# Mutating a minibinder against a Clostridiaceae CGGC domain

The target is a CGGC domain-containing protein from Clostridiaceae, and the sequence here may cover just one domain of it. The binding site comprises an exposed β-strand, a neighboring helix and the surrounding loops.

Target sequence: MNIGVKYCGGCNSKYDRKEFLCLLKKDFNYNFEIAELDKIYDIIIVLCGCTSCCANHYELKFKFEKILVTCKEDYYMVKNILKKYKL

Starting binder, 89 residues: PRPAEVLRRYVEDFERVANNYIRAKGIPKTARVEILKKGENGSTYFRLLFSDGEVVSKRLKGLKGMSPSEQKREARREILRVLRQVLPQ

Backbone model:
Amino acid sequence: MNIGVKYCGGCNSKYDRKEFLCLLKKDFNYNFEIAELDKIYDIIIVLCGCTSCCANHYELKFKFEKILVTCKEDYYMVKNILKKYKL
Amino acid sequence: PRPAEVLRRYVEDFERVANNYIRAKGIPKTARVEILKKGENGSTYFRLLFSDGEVVSKRLKGLKGMSPSEQKREARREILRVLRQVLPQ
Repeated sequence: MNIGVKYCGGCNSKYDRKEFLCLLKKDFNYNFEIAELDKIYDIIIVLCGCTSCCANHYELKFKFEKILVTCKEDYYMVKNILKKYKL
Repeated sequence: PRPAEVLRRYVEDFERVANNYIRAKGIPKTARVEILKKGENGSTYFRLLFSDGEVVSKRLKGLKGMSPSEQKREARREILRVLRQVLPQ
């Protein structure tokens, strides 16, 4: 399972996006990397710094699902979606 | 009122709004909308299932305490916001 991570929004995030990703890496033995436009990921996780999610991420390619995250409480949604794709 | 139950009544309206937006942008695909609840006390989220097989998910927050019409309006707004973010401009 290869997961592309995209940071979206300004420097003043409403939540600690590095900590969010760190927790995901602890809970899932998946390959997480910063998303690149020339790769196709199984899943894209967009870590938005604000509720508007303003960075351009529509060009990122994925096979299954793109998950938009705007706060730390979204962790439960992300975790449950990732469990769905567990092999 | 329970947001997931309220919003599921309006799935066809959400799909109409989404597909009107997609068509207005000249994008050759359609979308279906699902409203999901994670667990009994879990959050409400929506999924946009595009005709090309892509899926986009986002949680709807802050709906508790709103009337059904307010919940519908907020979900519609958020669906359109996500469409602007995930589709070509």

All structures and effects described here are computed from models of the interface, not measured.

Initially, the binder's third strand pairs with the target strand, with binder Val55 and Ser57 making backbone hydrogen bonds. Binder Val56, Lys58 and Val82 gather around target Leu68, while binder Tyr45 and Arg59 lie against Met77 on the target helix. Each mutant is built on and compared with the baseline, meaning the best design so far.

## 1. Gln85→His

Gln85→His, in the binder's second helix, is predicted to be deleterious. Glutamine rests against target Cys53 and hydrogen-bonds to the backbone of Ser52 and Cys53. The mutant cannot be placed reliably on the target, but a rigid histidine ring may be unable to reproduce the flexible amide's bonds.

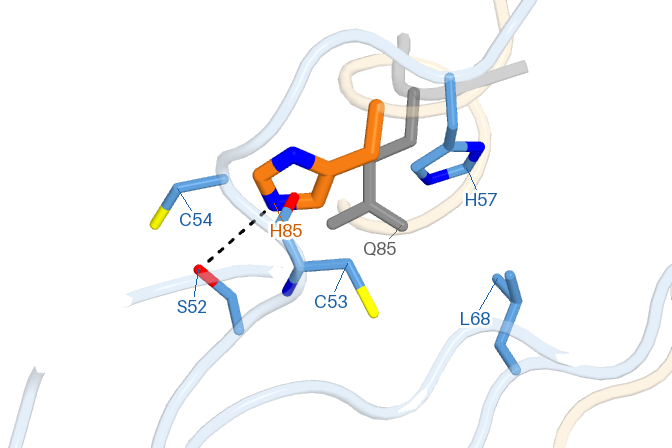
Gln85→His, with the old side chain gray, the new one orange, and target residues including Ser52, Cys53 and His57 blue. Each close-up shows one of several predicted models, with close polar atoms joined by dashes; the description keeps to bonds found in a majority of the models.

## 2. Val82→Tyr

Predicted affinity is lower with Val82→Tyr, in the same helix. Valine makes a compact hydrophobic contact with target Leu68. No dependable bound arrangement emerges for tyrosine, so crowding by its much larger ring is only a plausible explanation.

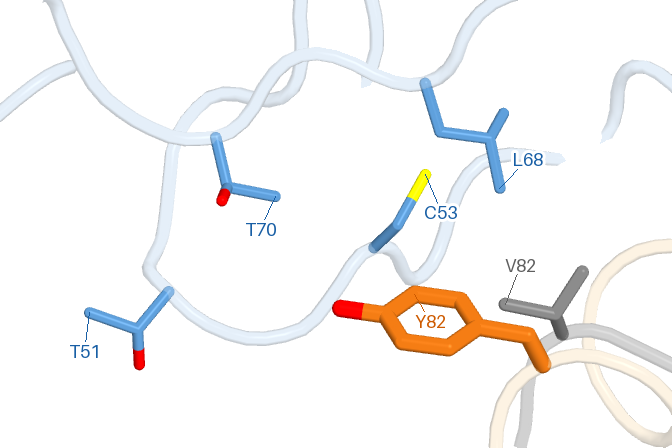
Val82→Tyr beside target Thr51, Cys53, Leu68 and Thr70.

## 3. Val55→Phe

On the third strand, Val55→Phe is predicted to impair binding severely. Valine lies against target Glu65 and pairs its backbone with Lys66. Its β-branched shape suits a strand, and a bulky phenyl group may disturb the pairing, although the mutant complex is too uncertain to show this.

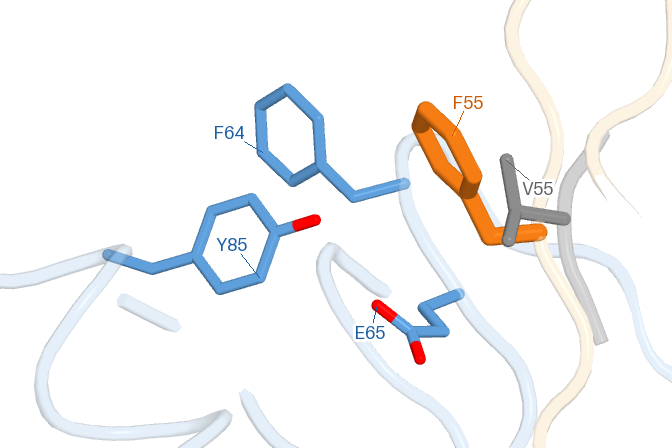
Val55→Phe near target Phe64, Glu65 and Tyr85.

## 4. Lys61→Thr and Pro88→Ile

The loop mutations Lys61→Thr and Pro88→Ile are together predicted to be strongly deleterious. Lys61 only grazes target Thr51, Thr70 and Cys71, whereas Pro88 sits against target Tyr58. Losing a proline–aromatic contact could be costly, but the mutant has no trustworthy placement and neither mutation is tested alone.

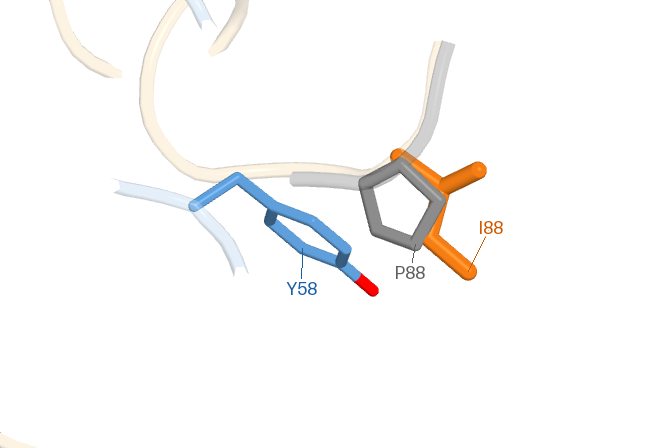
Pro88→Ile next to target Tyr58.

## 5. Val55→Asp and Val56→Asp

Combining Val55→Asp with Val56→Asp gives much lower predicted affinity. These third-strand valines contact target Glu65 and Leu68, respectively. The new contacts are unresolved, but aspartate is a poor strand former, and here it would put negative charge beside both a carboxylate and a hydrophobic side chain.

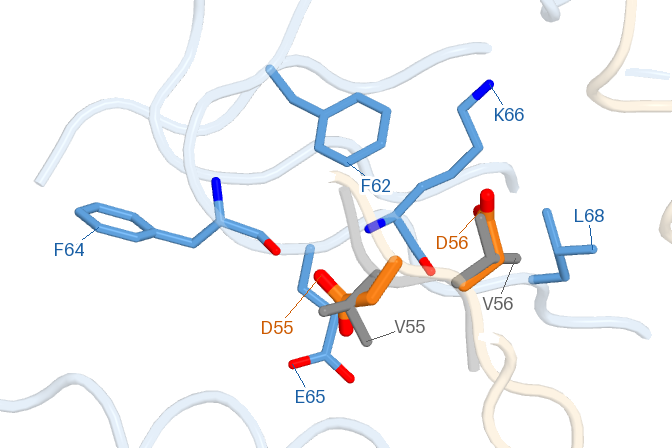
Val55→Asp and Val56→Asp laid onto the earlier design's pose, with target Glu65, Lys66 and Leu68.

## 6. Lys38→Arg and Val55→Asp

Lys38→Arg with Val55→Asp is predicted to impair binding greatly. Lys38, on the binder's first strand, touches and hydrogen-bonds to target Asn80. Arginine preserves its charge, so suspicion falls more naturally on the aspartate near target Glu65. With paired mutations and no reliable complex, that remains an inference.

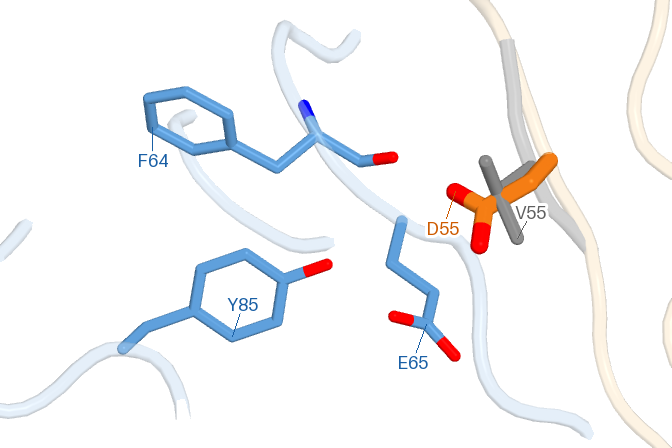
Val55→Asp superimposed on the earlier design's pose, near target Phe64, Glu65 and Tyr85.

## 7. Val56→Glu

By itself, Val56→Glu is predicted to be highly deleterious. Valine helps cover target Leu68, and the mutant finds no convincing binding mode. A likely reason is that a carboxylate is costly to strip of water and gets little in return from leucine.

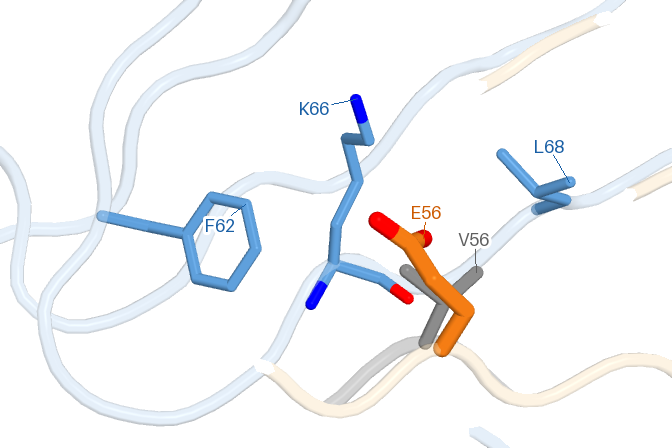
Val56→Glu among target Phe62, Lys66 and Leu68.

## 8. Glu54→Arg

Glu54→Arg, on the third strand, is predicted to be strongly beneficial. Glutamate already leans on target Phe62, and arginine keeps that contact while adding a hydrogen bond to the Phe62 backbone. Its long side chain can lie along a ring and donate to a carbonyl, a combination that probably explains the gain. This mutant becomes the baseline.

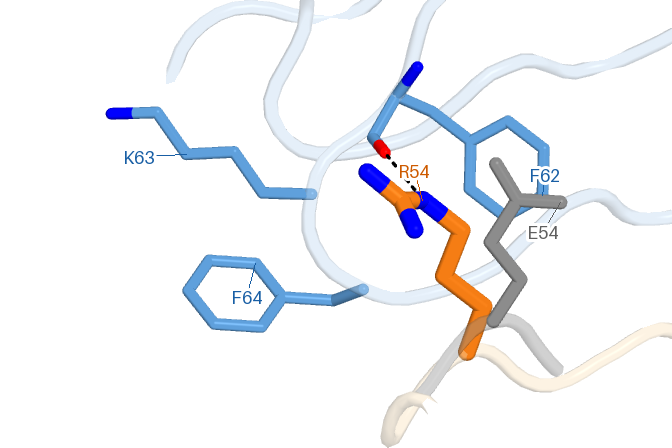
Glu54→Arg beside target Phe62, Lys63 and Phe64.

## 9. Lys38→Glu

Predicted affinity is higher with Lys38→Glu. In the baseline, this first-strand lysine touches target Tyr76 and Asn80. Glutamate instead contacts Tyr76 and Met77 and hydrogen-bonds to the Met77 backbone. It may fit the target helix more closely, and its charge may suit the lysines on that helix. The mutation is carried forward.

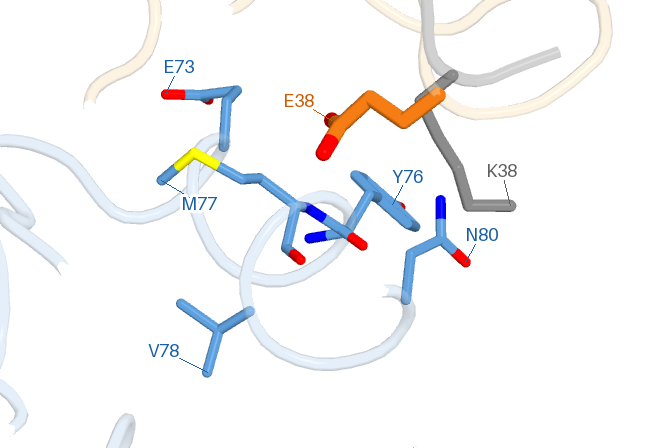
Lys38→Glu with target Tyr76, Met77 and Asn80.

## 10. Lys37→Glu and Asn41→Arg

Together, Lys37→Glu and Asn41→Arg are predicted to improve binding. Position 37, on the first strand, has no consistent target contact before or after. Neither does Asn41 in the following loop, but arginine there reaches target Tyr76, lying against it and forming a hydrogen bond.

Nearby, binder Glu40 gains contact with Tyr76 and a salt bridge to target Lys79. Binder Glu38 now touches target Asn80 but gives up its bond to the Met77 backbone. Broader coverage of the helix probably helps, though the credit cannot be divided between the mutations. Both join the baseline.

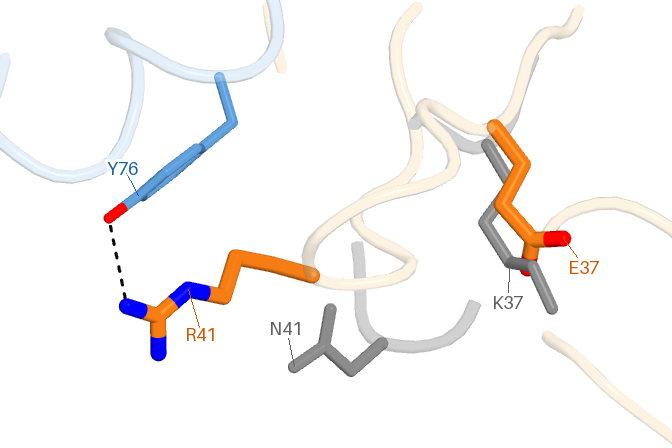
Asn41→Arg and Lys37→Glu, shown with target Tyr76.

## 11. Tyr45→Ile

On the second strand, Tyr45→Ile is predicted to be neutral. Tyrosine contacts target Met77 and Ile81 and hydrogen-bonds to Asn80, while isoleucine retains only Met77. Binder Glu38 picks up a hydrogen bond to Asn80, perhaps compensating.

Binder Glu40 also loses its contacts and Arg41 its hydrogen bond, which suggests that these loop interactions are not essential. The baseline keeps tyrosine.

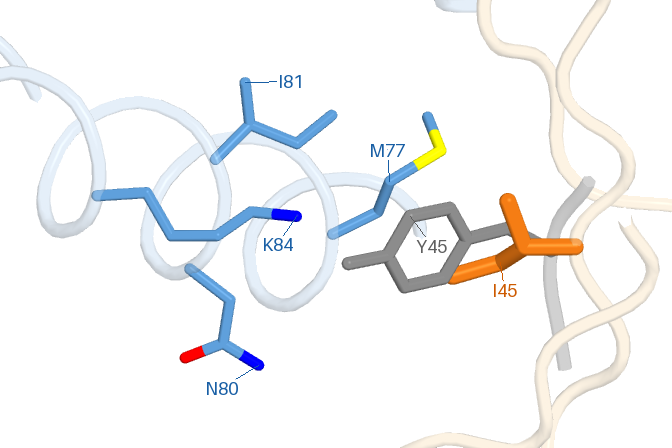
Tyr45→Ile facing target Met77, Asn80, Ile81 and Lys84.

## 12. Arg54→Tyr and Ser57→Thr

Predicted affinity is far lower when Arg54→Tyr accompanies Ser57→Thr. Tyrosine still touches target Phe62 but exchanges the bond to its backbone for one to Lys66. Threonine preserves serine's hydrogen bonds to target Glu65, Lys66 and Leu68 and adds contact with Ile81.

Elsewhere, binder Val55 loses a backbone bond that it makes to target Phe64 in the baseline, and binder Glu40 disengages. The strand pairing may be fraying at one end, and either mutation could be responsible.

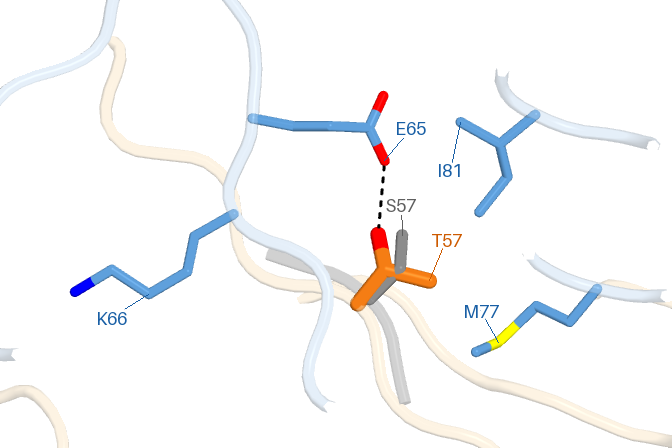
Ser57→Thr with target Glu65, Lys66, Met77 and Ile81.

## 13. Leu87→Pro

Leu87→Pro, in the binder's C-terminal loop, is predicted to be very deleterious. Leucine only brushes target Tyr58, and proline sits against it more fully. Binder Gln85 gains interactions with target His57, as does binder Val56 with target Lys66, while binder Glu40 loses its contacts and Arg41 its hydrogen bond. These exchanges do not explain such a large penalty, though proline may strain the local backbone.

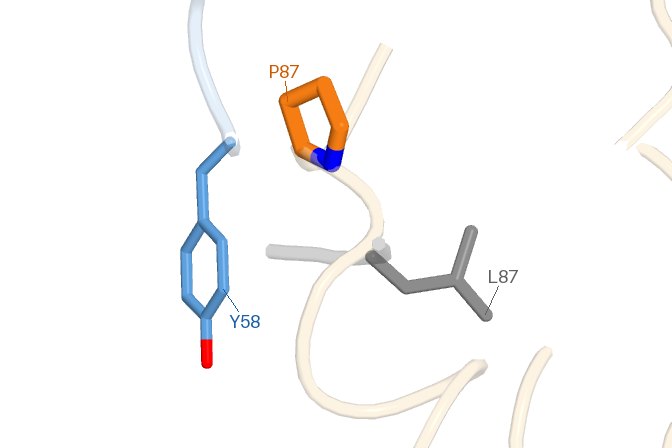
Leu87→Pro beside target Tyr58.

## 14. Glu40→Leu and Lys58→Leu

The pair Glu40→Leu and Lys58→Leu is predicted to impair binding sharply. Leu40 stays against target Tyr76 but cannot form the salt bridge to Lys79. On the third strand, Leu58 still covers target Leu68 but lacks lysine's hydrogen bond to the Thr51 backbone.

Binder Arg41 also leaves Tyr76, and the hydrogen bond to target Asn80 passes from binder Tyr45 to Glu38. Nonpolar contact alone seems a poor substitute for the polar tips, although the individual costs are unknown.

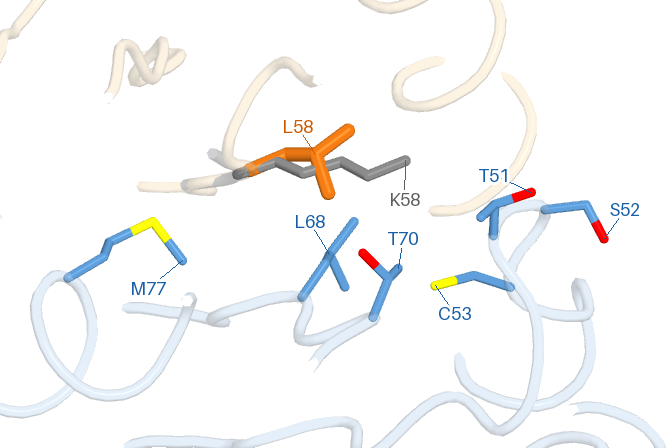
Lys58→Leu near target Thr51, Cys53, Leu68 and Thr70.

## 15. Val55→Gly and Val56→Asp

With Val55→Gly and Val56→Asp, predicted affinity is much lower. Glycine loses the backbone bonds to target Phe64 and Lys66 and hardly meets the target. Asp56 trades hydrophobic contact with target Leu68 for a salt bridge to Lys66. Binder Glu40 and Tyr45 lose interactions too. The new ion pair apparently cannot make up for a more flexible, partly unpaired strand.

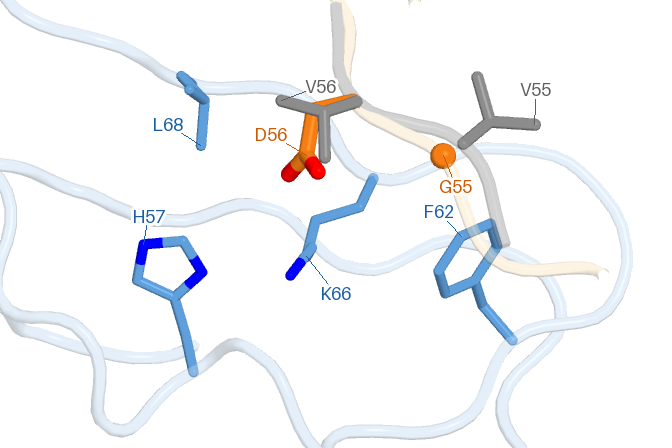
Val55→Gly and Val56→Asp, with the old binder laid onto the new pose beside target Phe62, Lys66 and Leu68.

## 16. Arg59→Tyr

Further along the third strand, Arg59→Tyr is predicted to be strongly deleterious. Both residues contact target Asp74 and Met77, but tyrosine replaces the Asp74 salt bridge with a hydrogen bond to the Met77 backbone. Binder Glu40 also detaches, and Glu38 takes over from Tyr45 in bonding to target Asn80. Similar shifts occur in the neutral Tyr45→Ile mutant, so the missing charge pair is the likelier cause.

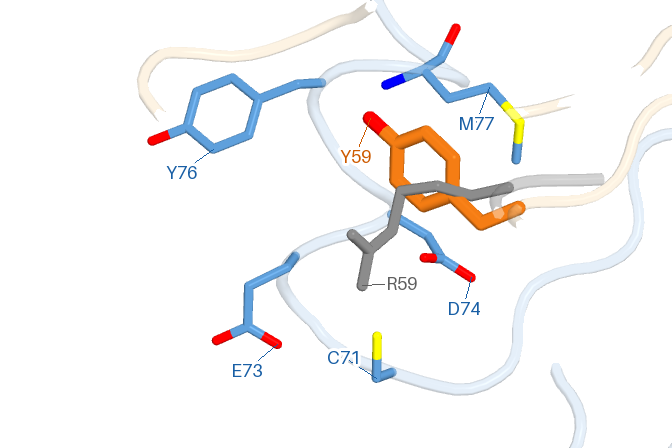
Arg59→Tyr with target Asp74, Tyr76 and Met77.

## 17. Tyr45→Leu and Lys58→Ile

Tyr45→Leu plus Lys58→Ile lowers predicted affinity. Leu45 keeps target Met77 but loses Ile81 and Asn80, while Ile58 keeps target Leu68 but loses the bond to Thr51. Binder Lys61 gains a salt bridge to target Asp74, and binder Glu38 and Glu40 shed contacts with the helix. Since position 45 tolerates isoleucine, the loss of Lys58 is a reasonable but unproven suspect.

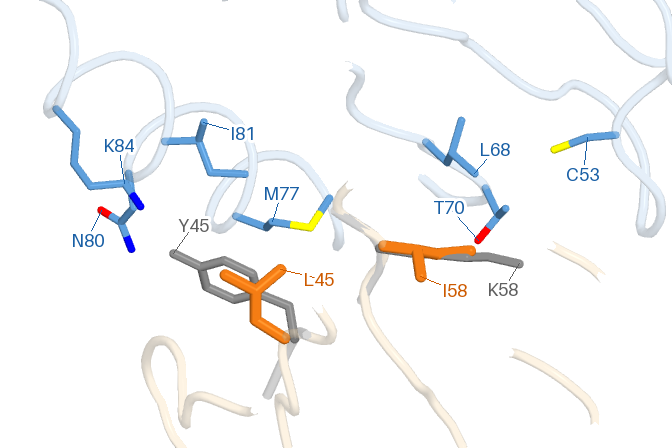
Lys58→Ile and Tyr45→Leu near target Leu68, Met77, Asn80 and Ile81.

## 18. Arg54→Asp

Arg54→Asp is predicted to impair binding. Aspartate touches target Phe62 but, like the original glutamate, makes no hydrogen bond to its backbone. Binder Val55 also loses its pairing with target Phe64, and binder Gln85 its bond to target Ser52. This supports the idea that a long hydrogen-bond donor secures this end of the strand.

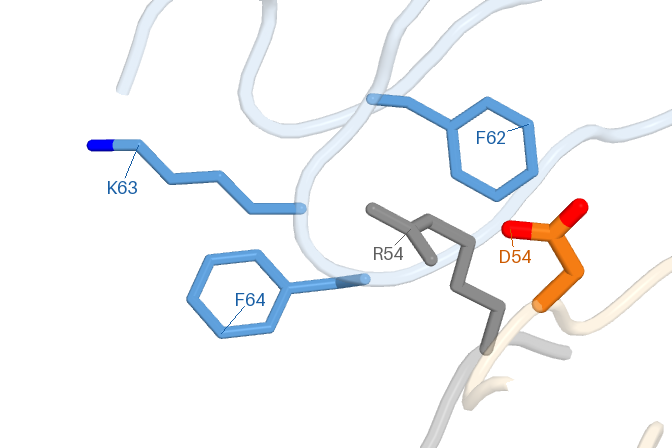
Arg54→Asp beside target Phe62, Lys63 and Phe64.

## What this target wants from a binder

The best design is mutant 10, which carries Lys37→Glu, Lys38→Glu, Asn41→Arg and Glu54→Arg. Its modelled interface is confident, and its predicted affinity is much higher than that of the start.

Final binder: PRPAEVLRRYVEDFERVANNYIRAKGIPKTARVEILEEGERGSTYFRLLFSDGRVVSKRLKGLKGMSPSEQKREARREILRVLRQVLPQ

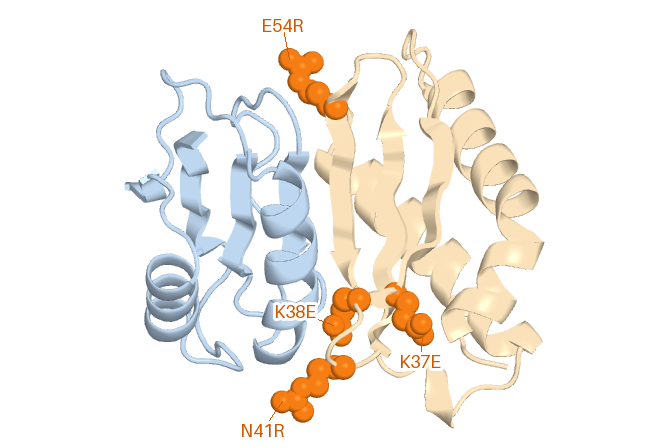
The final complex, with the target pale blue, the binder pale orange and side chains that differ from the start as orange spheres.

The predictions favor a binder strand paired with the target backbone from Phe64 to Leu68, with compact valines at binder positions 55 and 56 and Ser57 bonding to target Glu65. Around this core they favor long, basic side chains that provide both packing and a polar bond: binder Arg54 at target Phe62, binder Lys58 at target Leu68 and Thr51, and binder Arg59 at target Met77 and Asp74. In the binder's second helix, small Val82 and hydrogen-bonding Gln85 are preferred to the rings tried there.

Facing the target helix, the models favor binder Glu38, along with the Glu37 and Arg41 pair, whose arginine reaches target Tyr76. Binder position 45 accepts either tyrosine or isoleucine against target Met77.

The predictions argue against acidic residues at binder positions 54 to 56, an aromatic ring at 55 or 59, and proline at 87. Less certainly, because the evidence comes from double mutants, they also disfavor glycine at 55 and purely hydrophobic replacements for Lys58.